Scientist: The target is a cadherin domain of human Cadherin-23: SQPLYNISLYENVTVGTSVLTVLATDNDAGTFGEVSYFFSDDPDRFSLDKDTGLIMLIARLDYELIQRFTLTIIARDGGGEETTGRVRINVLDVNDNVPTF

The starting binder is a nanobody: QVQLVESGGGLVQPGGSLRLSCAASGRSLDDLAINWVRQPPGKGLEWVSGINSKIGATTYADSVEGRFTIIRDNDKKMVYLQMTSLKTEDTAVYYCAKGKGGVPGGPYDYEGQGTQVTVSS

Predicted structure:
């Protein structure tokens, strides 16, 4: 099956923060075998470590601009087998408690 | 080192609720990401949920989104998995596991025997 991750991040999360490490779903790759990870489409604001599956925020989030990202990740083993996973990122609004008159 | 011990499993009917507990011993949970993973009968490990140590972000597998809630209580050295609307497909042994580098997701580091959840009529 294809892994689907759902994560919620507040928009004020600091750029450079590590968010989630994805793992290929169809085997015990975490104990044996080399798997490489790639975005199928270059997403805005996130990076993916090819070797570890670590996803990092690389640009500021803004709830008013984009409330949801879908990252499609290809996992490929040394034999060329591929599987696809998805990460859905919901951006949460930070309540700006600025008084108004 | 932190040792993690699971508890709270049991037999419930479909549609029911159950709260699993993950108790930390040794030292605090500060800076430690916690995952819940499960092993259904005759299948491999399946990641369920995780919580980031620093930013409090919670993550869920799509199959449990909206039904399960991961909860962290650092004062009590506990992480919980509140499960609702349980389905027979949720039957599994559930483990809590440390996340590498304070980040949820794989690879997993767990030592406990897990806690059995059985959802059956």
């Amino acid at each position: 099956s294809q892994p689907l991750y759902n994560i919620s991040l507040y928009e004020n999360v600091t750029v450079g923060t590590s968010v989630l490490t994805v793992l290929a779903t169809d085997n015990d790759a975490g104990t044996f075998g080399e798997v490489s990870y790639f975005f199928s489409d270059d997403p805005d604001r996130f990076s993916l470590d090819k070797d570890t599956g670590l996803i990092m925020l690389i640009a500021r989030l803004d709830y008013e601009l984009i409330q949801r990202f879908t990252l499609t990740i290809i996992a490929r083993d040394g034999g060329g087998e591929e599987t696809t996973g998805r990460v859905r990122i919901n951006v949460l609004d930070v309540n700006d408690n600025v008084p108004t008159f | 080192q932190v040792q993690l011990v699971e508890s709270g499993g049991g037999l419930v009917q479909p549609g029911g609720s159950l709260r699993l507990s993950c108790a930390a011993s040794g030292r605090s949970l500060d800076d430690l990401a916690i995952n819940w993973v499960r092993q259904p009968p005759g299948k491999g490990l399946e990641w369920v949920s995780g919580i980031n140590s620093k930013i409090g972000a919670t993550t869920y597998a799509d199959s449990v989104e909206g039904r399960f809630t991961i909860i962290r209580d650092n004062d009590k050295k506990m992480v919980y998995l509140q499960m609702t609307s349980l389905k027979t497909e949720d039957t599994a042994v559930y483990y809590c596991a440390k996340g590498k580098g304070g980040v949820p997701g794989g690879p997993y580091d767990y030592e406990g025997q897990g806690t059995q959840v059985t959802v059956s009529s």

Where do they meet?

Colleague: Mostly along the target's strands. Every structure and outcome here is a computed prediction, untested by experiment. Numbering is sequential along each chain, with no antibody scheme.

In and around the binder's CDR2 loop, Trp47 rests on target Tyr5, Ile55 on target Val13 and Thr17, and Ala57 and Thr59 on target Ile7. Binder Asn52 hydrogen-bonds to target Ser18. Binder Tyr60 and Asp62 pair backbones with target Asn6 and Leu4, and Asp62 also forms a salt bridge with target Arg88. From CDR3, Val103 meets a largely hydrophobic patch, Pro104 and Gly106 bond to target Thr21, and Tyr108 lies against target Leu23.

Scientist: How would you class binder Gly105 to Leu: stronger, weaker or unchanged?

Colleague: Much weaker, by prediction. The glycine only grazes target Leu20 and Thr21, and with leucine no reliable binding pose emerges. Both its neighbours bond to the target, so the loop may need glycine's backbone freedom to position them.

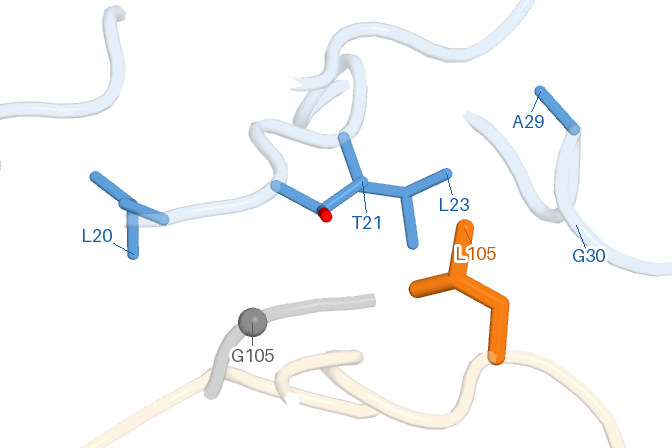
Gly105 to Leu is overlaid on the earlier pose, with the old residue gray, the new one orange, and target residues including Leu20 and Thr21 blue. Throughout, dashed lines are the polar contacts of just the one model drawn; some don't hold up in repeat predictions, and the text doesn't count them.

Scientist: Would the binder lose grip with Gly106 to Leu?

Colleague: Yes, its predicted grip loosens sharply. Gly106 makes a backbone hydrogen bond with target Thr21, and the variant has no dependable placement. A side chain may obstruct that close approach.

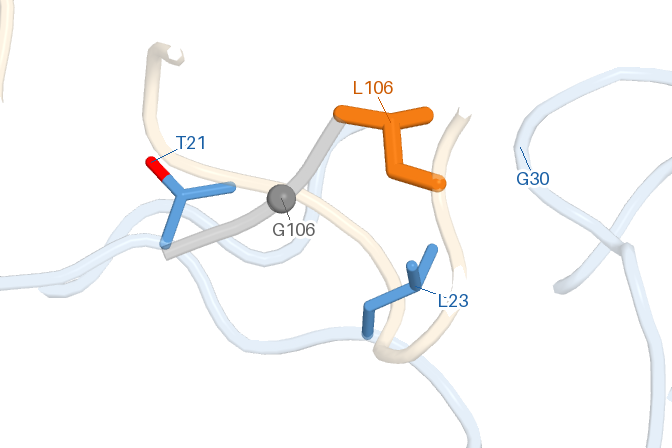
Gly106 to Leu is overlaid on the earlier pose near target Thr21 and Leu23.

Scientist: What happens to binding with Ala57 to Thr in CDR2?

Colleague: It is predicted to fall steeply. Alanine's methyl sits against target Ile7, whereas threonine leaves the complex uncertain. Its branched, polar side chain may not fit there.

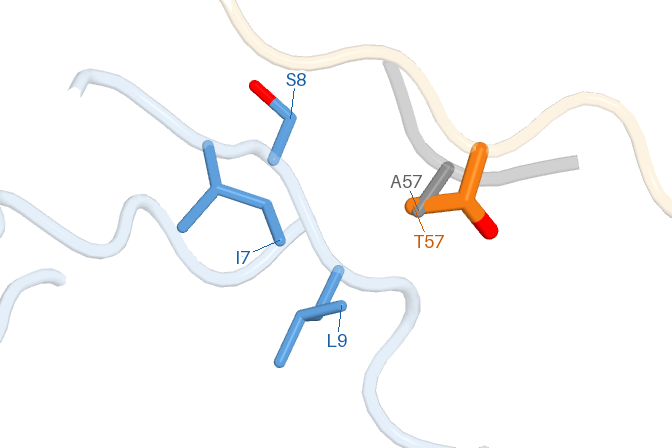
Ala57 to Thr is placed on the earlier pose beside target Ile7, Ser8 and Leu9.

Scientist: Is the Gly106 to Arg variant a better binder than the incumbent, our best design so far?

Colleague: No, it is predicted to be far poorer. The backbone bond to target Thr21 gives way to an unresolved pose. Since hydrophobic and charged replacements both fare badly, I suspect bulk or backbone geometry.

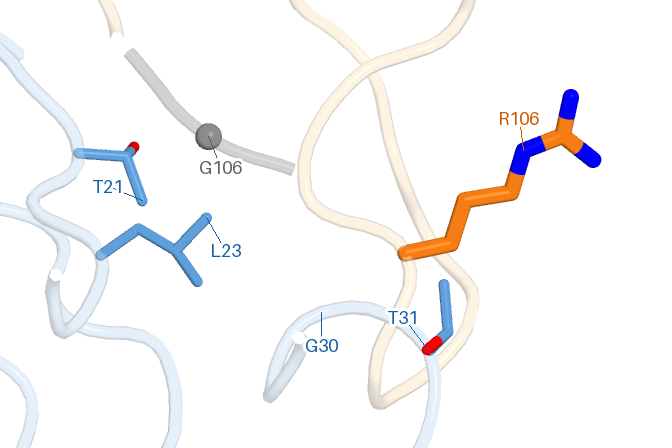
Gly106 to Arg is overlaid on the earlier pose near target Thr21, Leu23 and Thr31.

Scientist: Is complex formation favoured or disfavoured by binder Pro104 to Tyr?

Colleague: Strongly disfavoured in the prediction. Proline bonds through its backbone to target Thr21, and tyrosine yields no convincing arrangement. Proline's ring may hold the loop in shape for that bond.

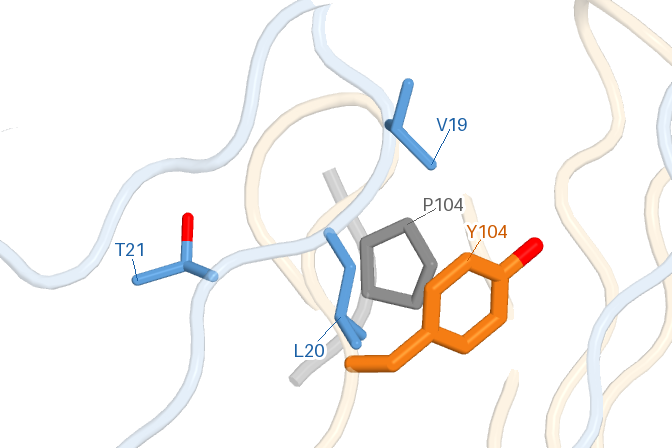
Pro104 to Tyr is shown with target Val19, Leu20 and Thr21.

Scientist: Would Pro104 to Ile be a step backward for this binder?

Colleague: Yes, modelled binding worsens greatly. Isoleucine has the same backbone carbonyl to offer target Thr21, yet no clear pose forms. That again suggests proline's rigidity matters.

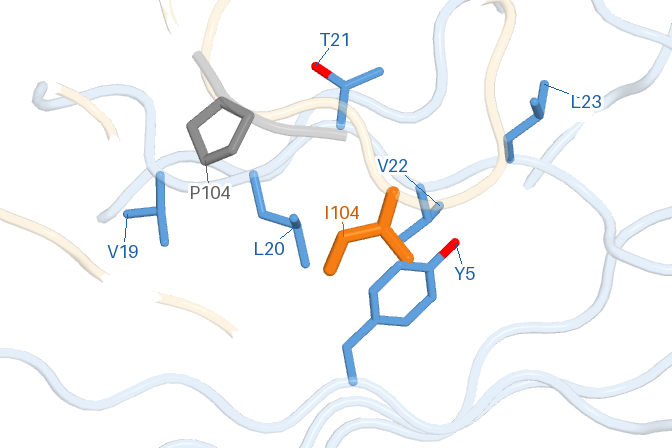
Pro104 to Ile is placed on the earlier pose near target Val19, Leu20 and Thr21.

Scientist: Does Val103 to Tyr make the binder stronger, weaker or no different?

Colleague: Far weaker, as computed. Valine nestles against target Ser18, Val19, Leu20 and Leu54, while the tyrosine variant cannot be placed with confidence. The ring may be too large for this patch.

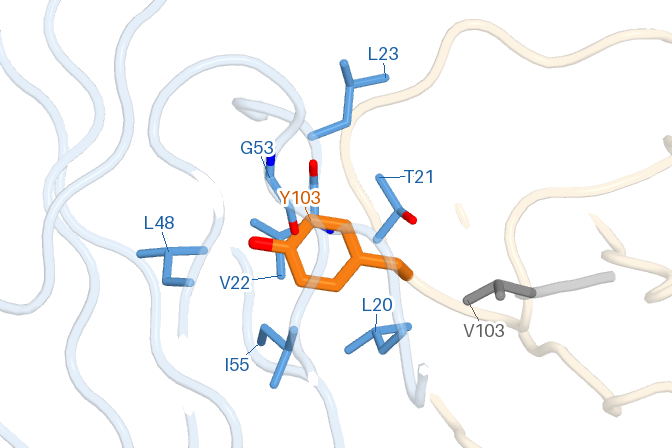
Val103 to Tyr is overlaid on the earlier pose near target Leu20, Thr21 and Val22.

Scientist: Would Thr59 to Met cost the binder its grip?

Colleague: No, its predicted grip tightens. Threonine touches only target Ile7, whereas methionine also reaches target Val19 and Leu20. The longer, flexible chain probably covers more hydrophobic surface, outweighing the loss of binder Ala57's contact with target Ile7. This variant replaces the starting design as the incumbent.

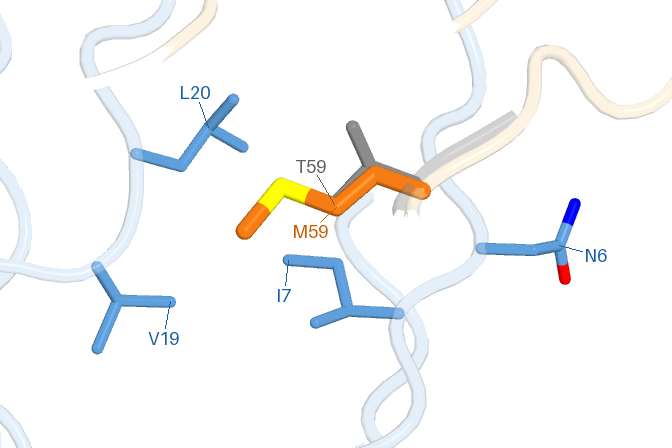
Thr59 to Met is shown with target Asn6, Ile7, Val19 and Leu20.

Scientist: With Met59 carried forward, what does binder Val103 to Phe do to binding?

Colleague: It is expected to drop heavily. Valine now contacts target Ser18, Leu20 and Leu54, and phenylalanine gives no trustworthy pose. So tyrosine's hydroxyl is unlikely to be the whole problem, and hydrophobicity alone seems insufficient.

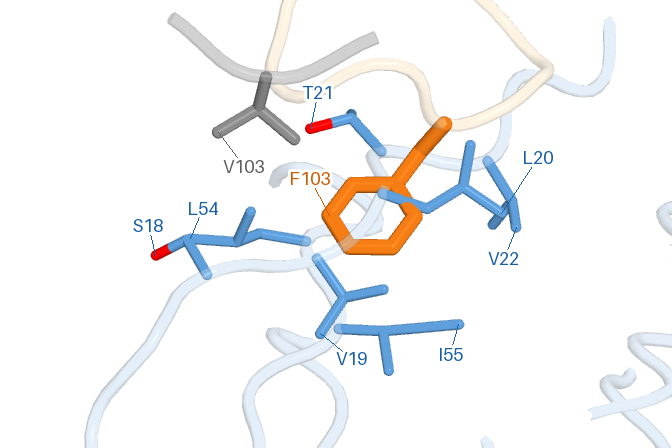
Val103 to Phe is placed on the earlier pose near target Ser18, Leu20 and Leu54.

Scientist: Does Gly105 to Ala give a better binder than the incumbent?

Colleague: No, a much poorer one by prediction. Glycine's light touch on target Leu20 and Thr21 gives way to an uncertain complex. Even a methyl appears to crowd or reshape the loop.

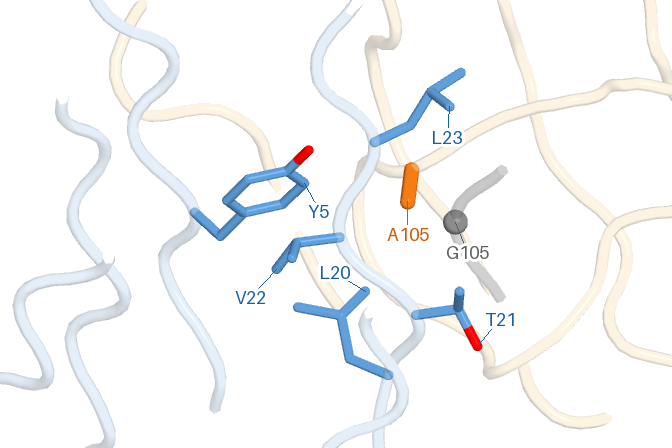
Gly105 to Ala is overlaid on the earlier pose near target Tyr5, Leu20 and Thr21.

Scientist: Does binder Val103 to Gln favour or disfavour the complex?

Colleague: It heavily disfavours it in the model. Valine's packing against target Ser18, Leu20 and Leu54 is replaced by no definite pose. Glutamine is longer and polar, and taken with the aromatics it suggests this patch suits a compact hydrophobic group.

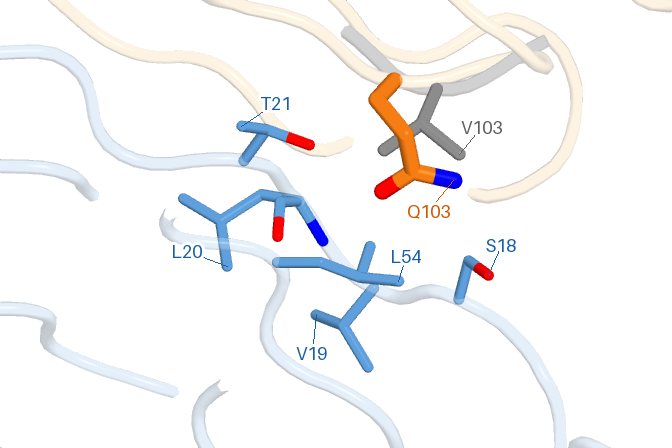
Val103 to Gln is shown with target Ser18, Leu20 and Leu54.

Scientist: Would Ala57 to Trp set the binder back?

Colleague: Yes, predicted binding is far worse. In the incumbent, alanine only brushes target Ser8 and Leu9, and tryptophan leaves the docking unresolved. As with threonine, space may be lacking: sparse contact need not mean an empty pocket.

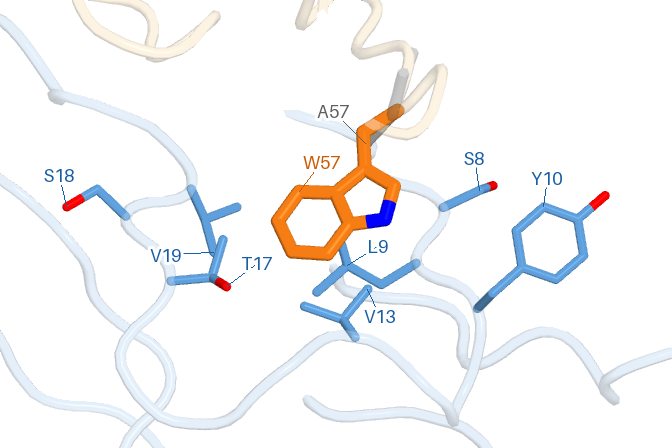
Ala57 to Trp is placed on the earlier pose near target Ser8, Leu9 and Val13.

Scientist: Where does binder Asn52 to His belong: stronger, weaker or unchanged?

Colleague: Stronger, by prediction. Asparagine hydrogen-bonds to the backbone of target Ser18 and Val19 in the incumbent. Histidine keeps the Ser18 bond and packs against Val19, so its ring plausibly suits a spot offering both polar backbone and nonpolar surface. Binder Val103 also regains contact with target Val19, while binder Asp62 loses a hydrogen bond to target Asn6. The incumbent now carries His52 and Met59.

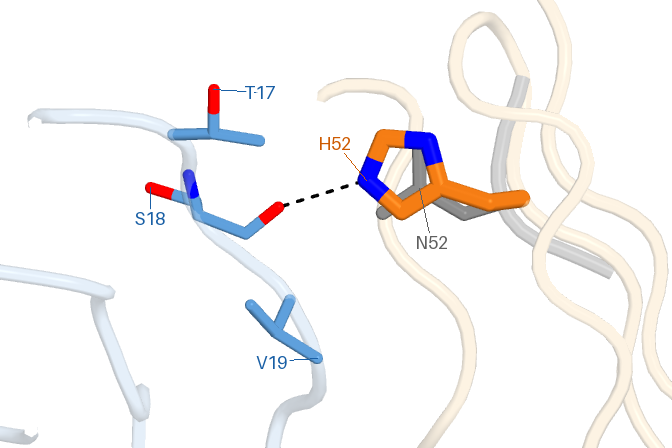
Asn52 to His is shown with target Thr17, Ser18 and Val19.

Scientist: Would that binder lose grip with Gly105 to Asn?

Colleague: Yes, its modelled grip loosens greatly. Glycine skims target Leu20 and Thr21, and asparagine produces no reliable pose. Asparagine can often stand in for glycine in turns, so there may simply be no room here.

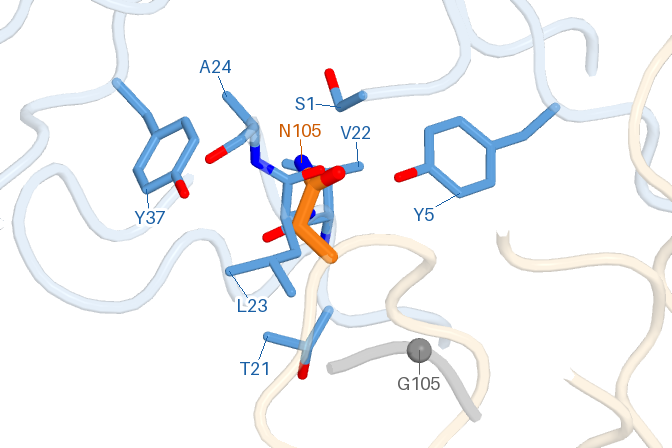
Gly105 to Asn is overlaid on the earlier pose near target Thr21, Val22 and Leu23.

Scientist: What happens to binding with binder Ile55 to Thr?

Colleague: It is predicted to go down a long way. Isoleucine lies against target loop residues Val13 and Thr17, while threonine keeps only Val13. The smaller, more polar side chain probably covers that surface less well.

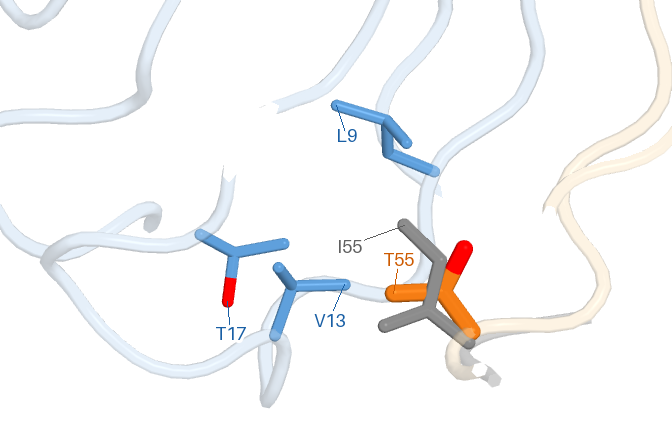
Ile55 to Thr is shown with target Leu9, Val13 and Thr17.

Scientist: Is the Thr58 to Asn variant a better binder than the incumbent?

Colleague: No, they are predicted to be on par. Threonine's backbone hydrogen bond with target Ser8 goes, leaving asparagine in faint contact with target Asn6, Ile7 and Ser8. Binder Asp62 recovers its bond to target Asn6, which may compensate. The mutation is not kept.

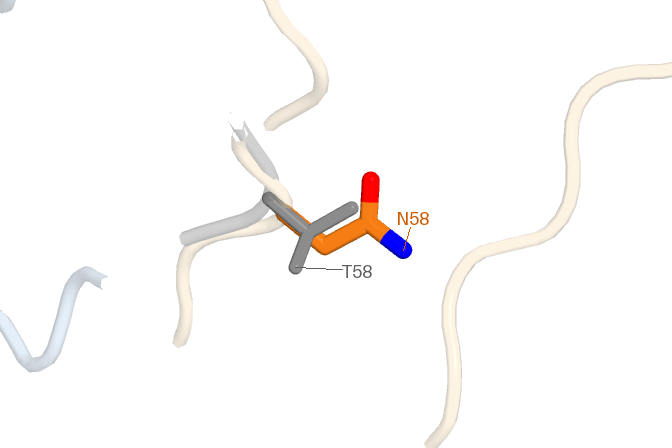
Thr58 to Asn is shown with no target residue near enough to draw.

Scientist: Is complex formation favoured or disfavoured by binder Gly105 to Arg?

Colleague: Strongly disfavoured, as computed. Glycine's marginal contact with target Leu20 and Thr21 again gives way to no credible pose. Small, hydrophobic, polar and charged replacements all do badly, which points to a need for glycine itself.

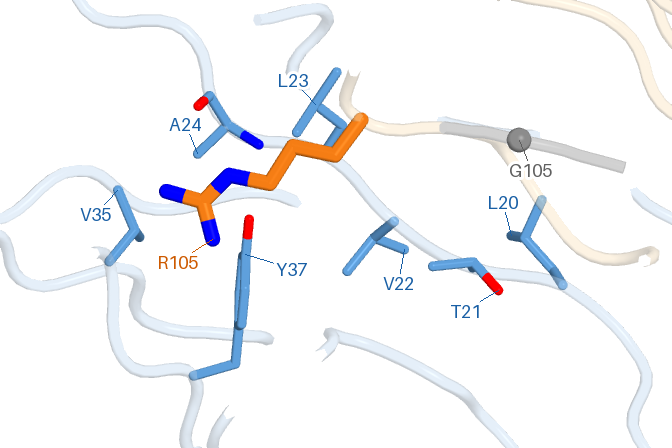
Gly105 to Arg is placed on the earlier pose near target Leu20, Thr21 and Tyr37.

Scientist: Which design is best overall?

Colleague: The one carrying Thr59 to Met and Asn52 to His: QVQLVESGGGLVQPGGSLRLSCAASGRSLDDLAINWVRQPPGKGLEWVSGIHSKIGATMYADSVEGRFTIIRDNDKKMVYLQMTSLKTEDTAVYYCAKGKGGVPGGPYDYEGQGTQVTVSS

It is predicted to bind far better than the start, with moderate confidence in the modelled interface.

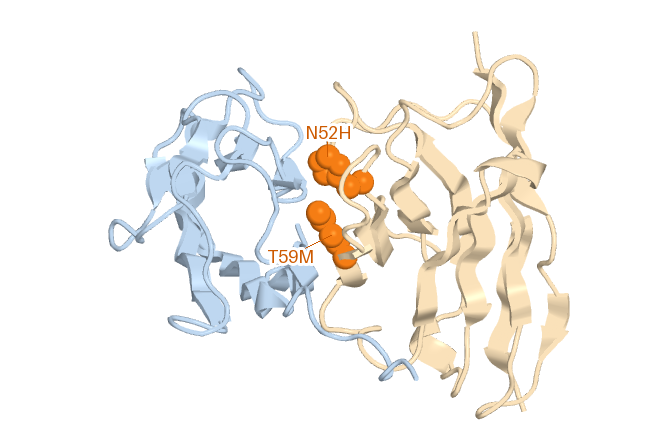
The final complex shows the target in pale blue and the binder in pale orange, with binder His52 and Met59 as orange spheres.

Scientist: So what does this target want from a binder?

Colleague: The predictions favour backbone pairing with its strands: binder Thr58, Tyr60 and Asp62 with target Ser8, Asn6 and Leu4, and binder Pro104 and Gly106 with target Thr21.

Around those bonds, they favour well-fitted side chains. Binder position 59 suits a long, flexible hydrophobe reaching target Ile7, Val19 and Leu20. Position 52 suits a ring that bonds to target Ser18 while touching Val19, and positions 55 and 103 suit branched hydrophobes like isoleucine and valine. Binder Trp47, Glu65 and Tyr108 add packing, though no variant tests them.

The predictions argue against replacing the binder's Pro104, Gly105 or Gly106, enlarging Ala57, putting aromatics or glutamine at 103, or trading Ile55 for a smaller polar residue. A residue that hardly contacts the target may still be one to keep.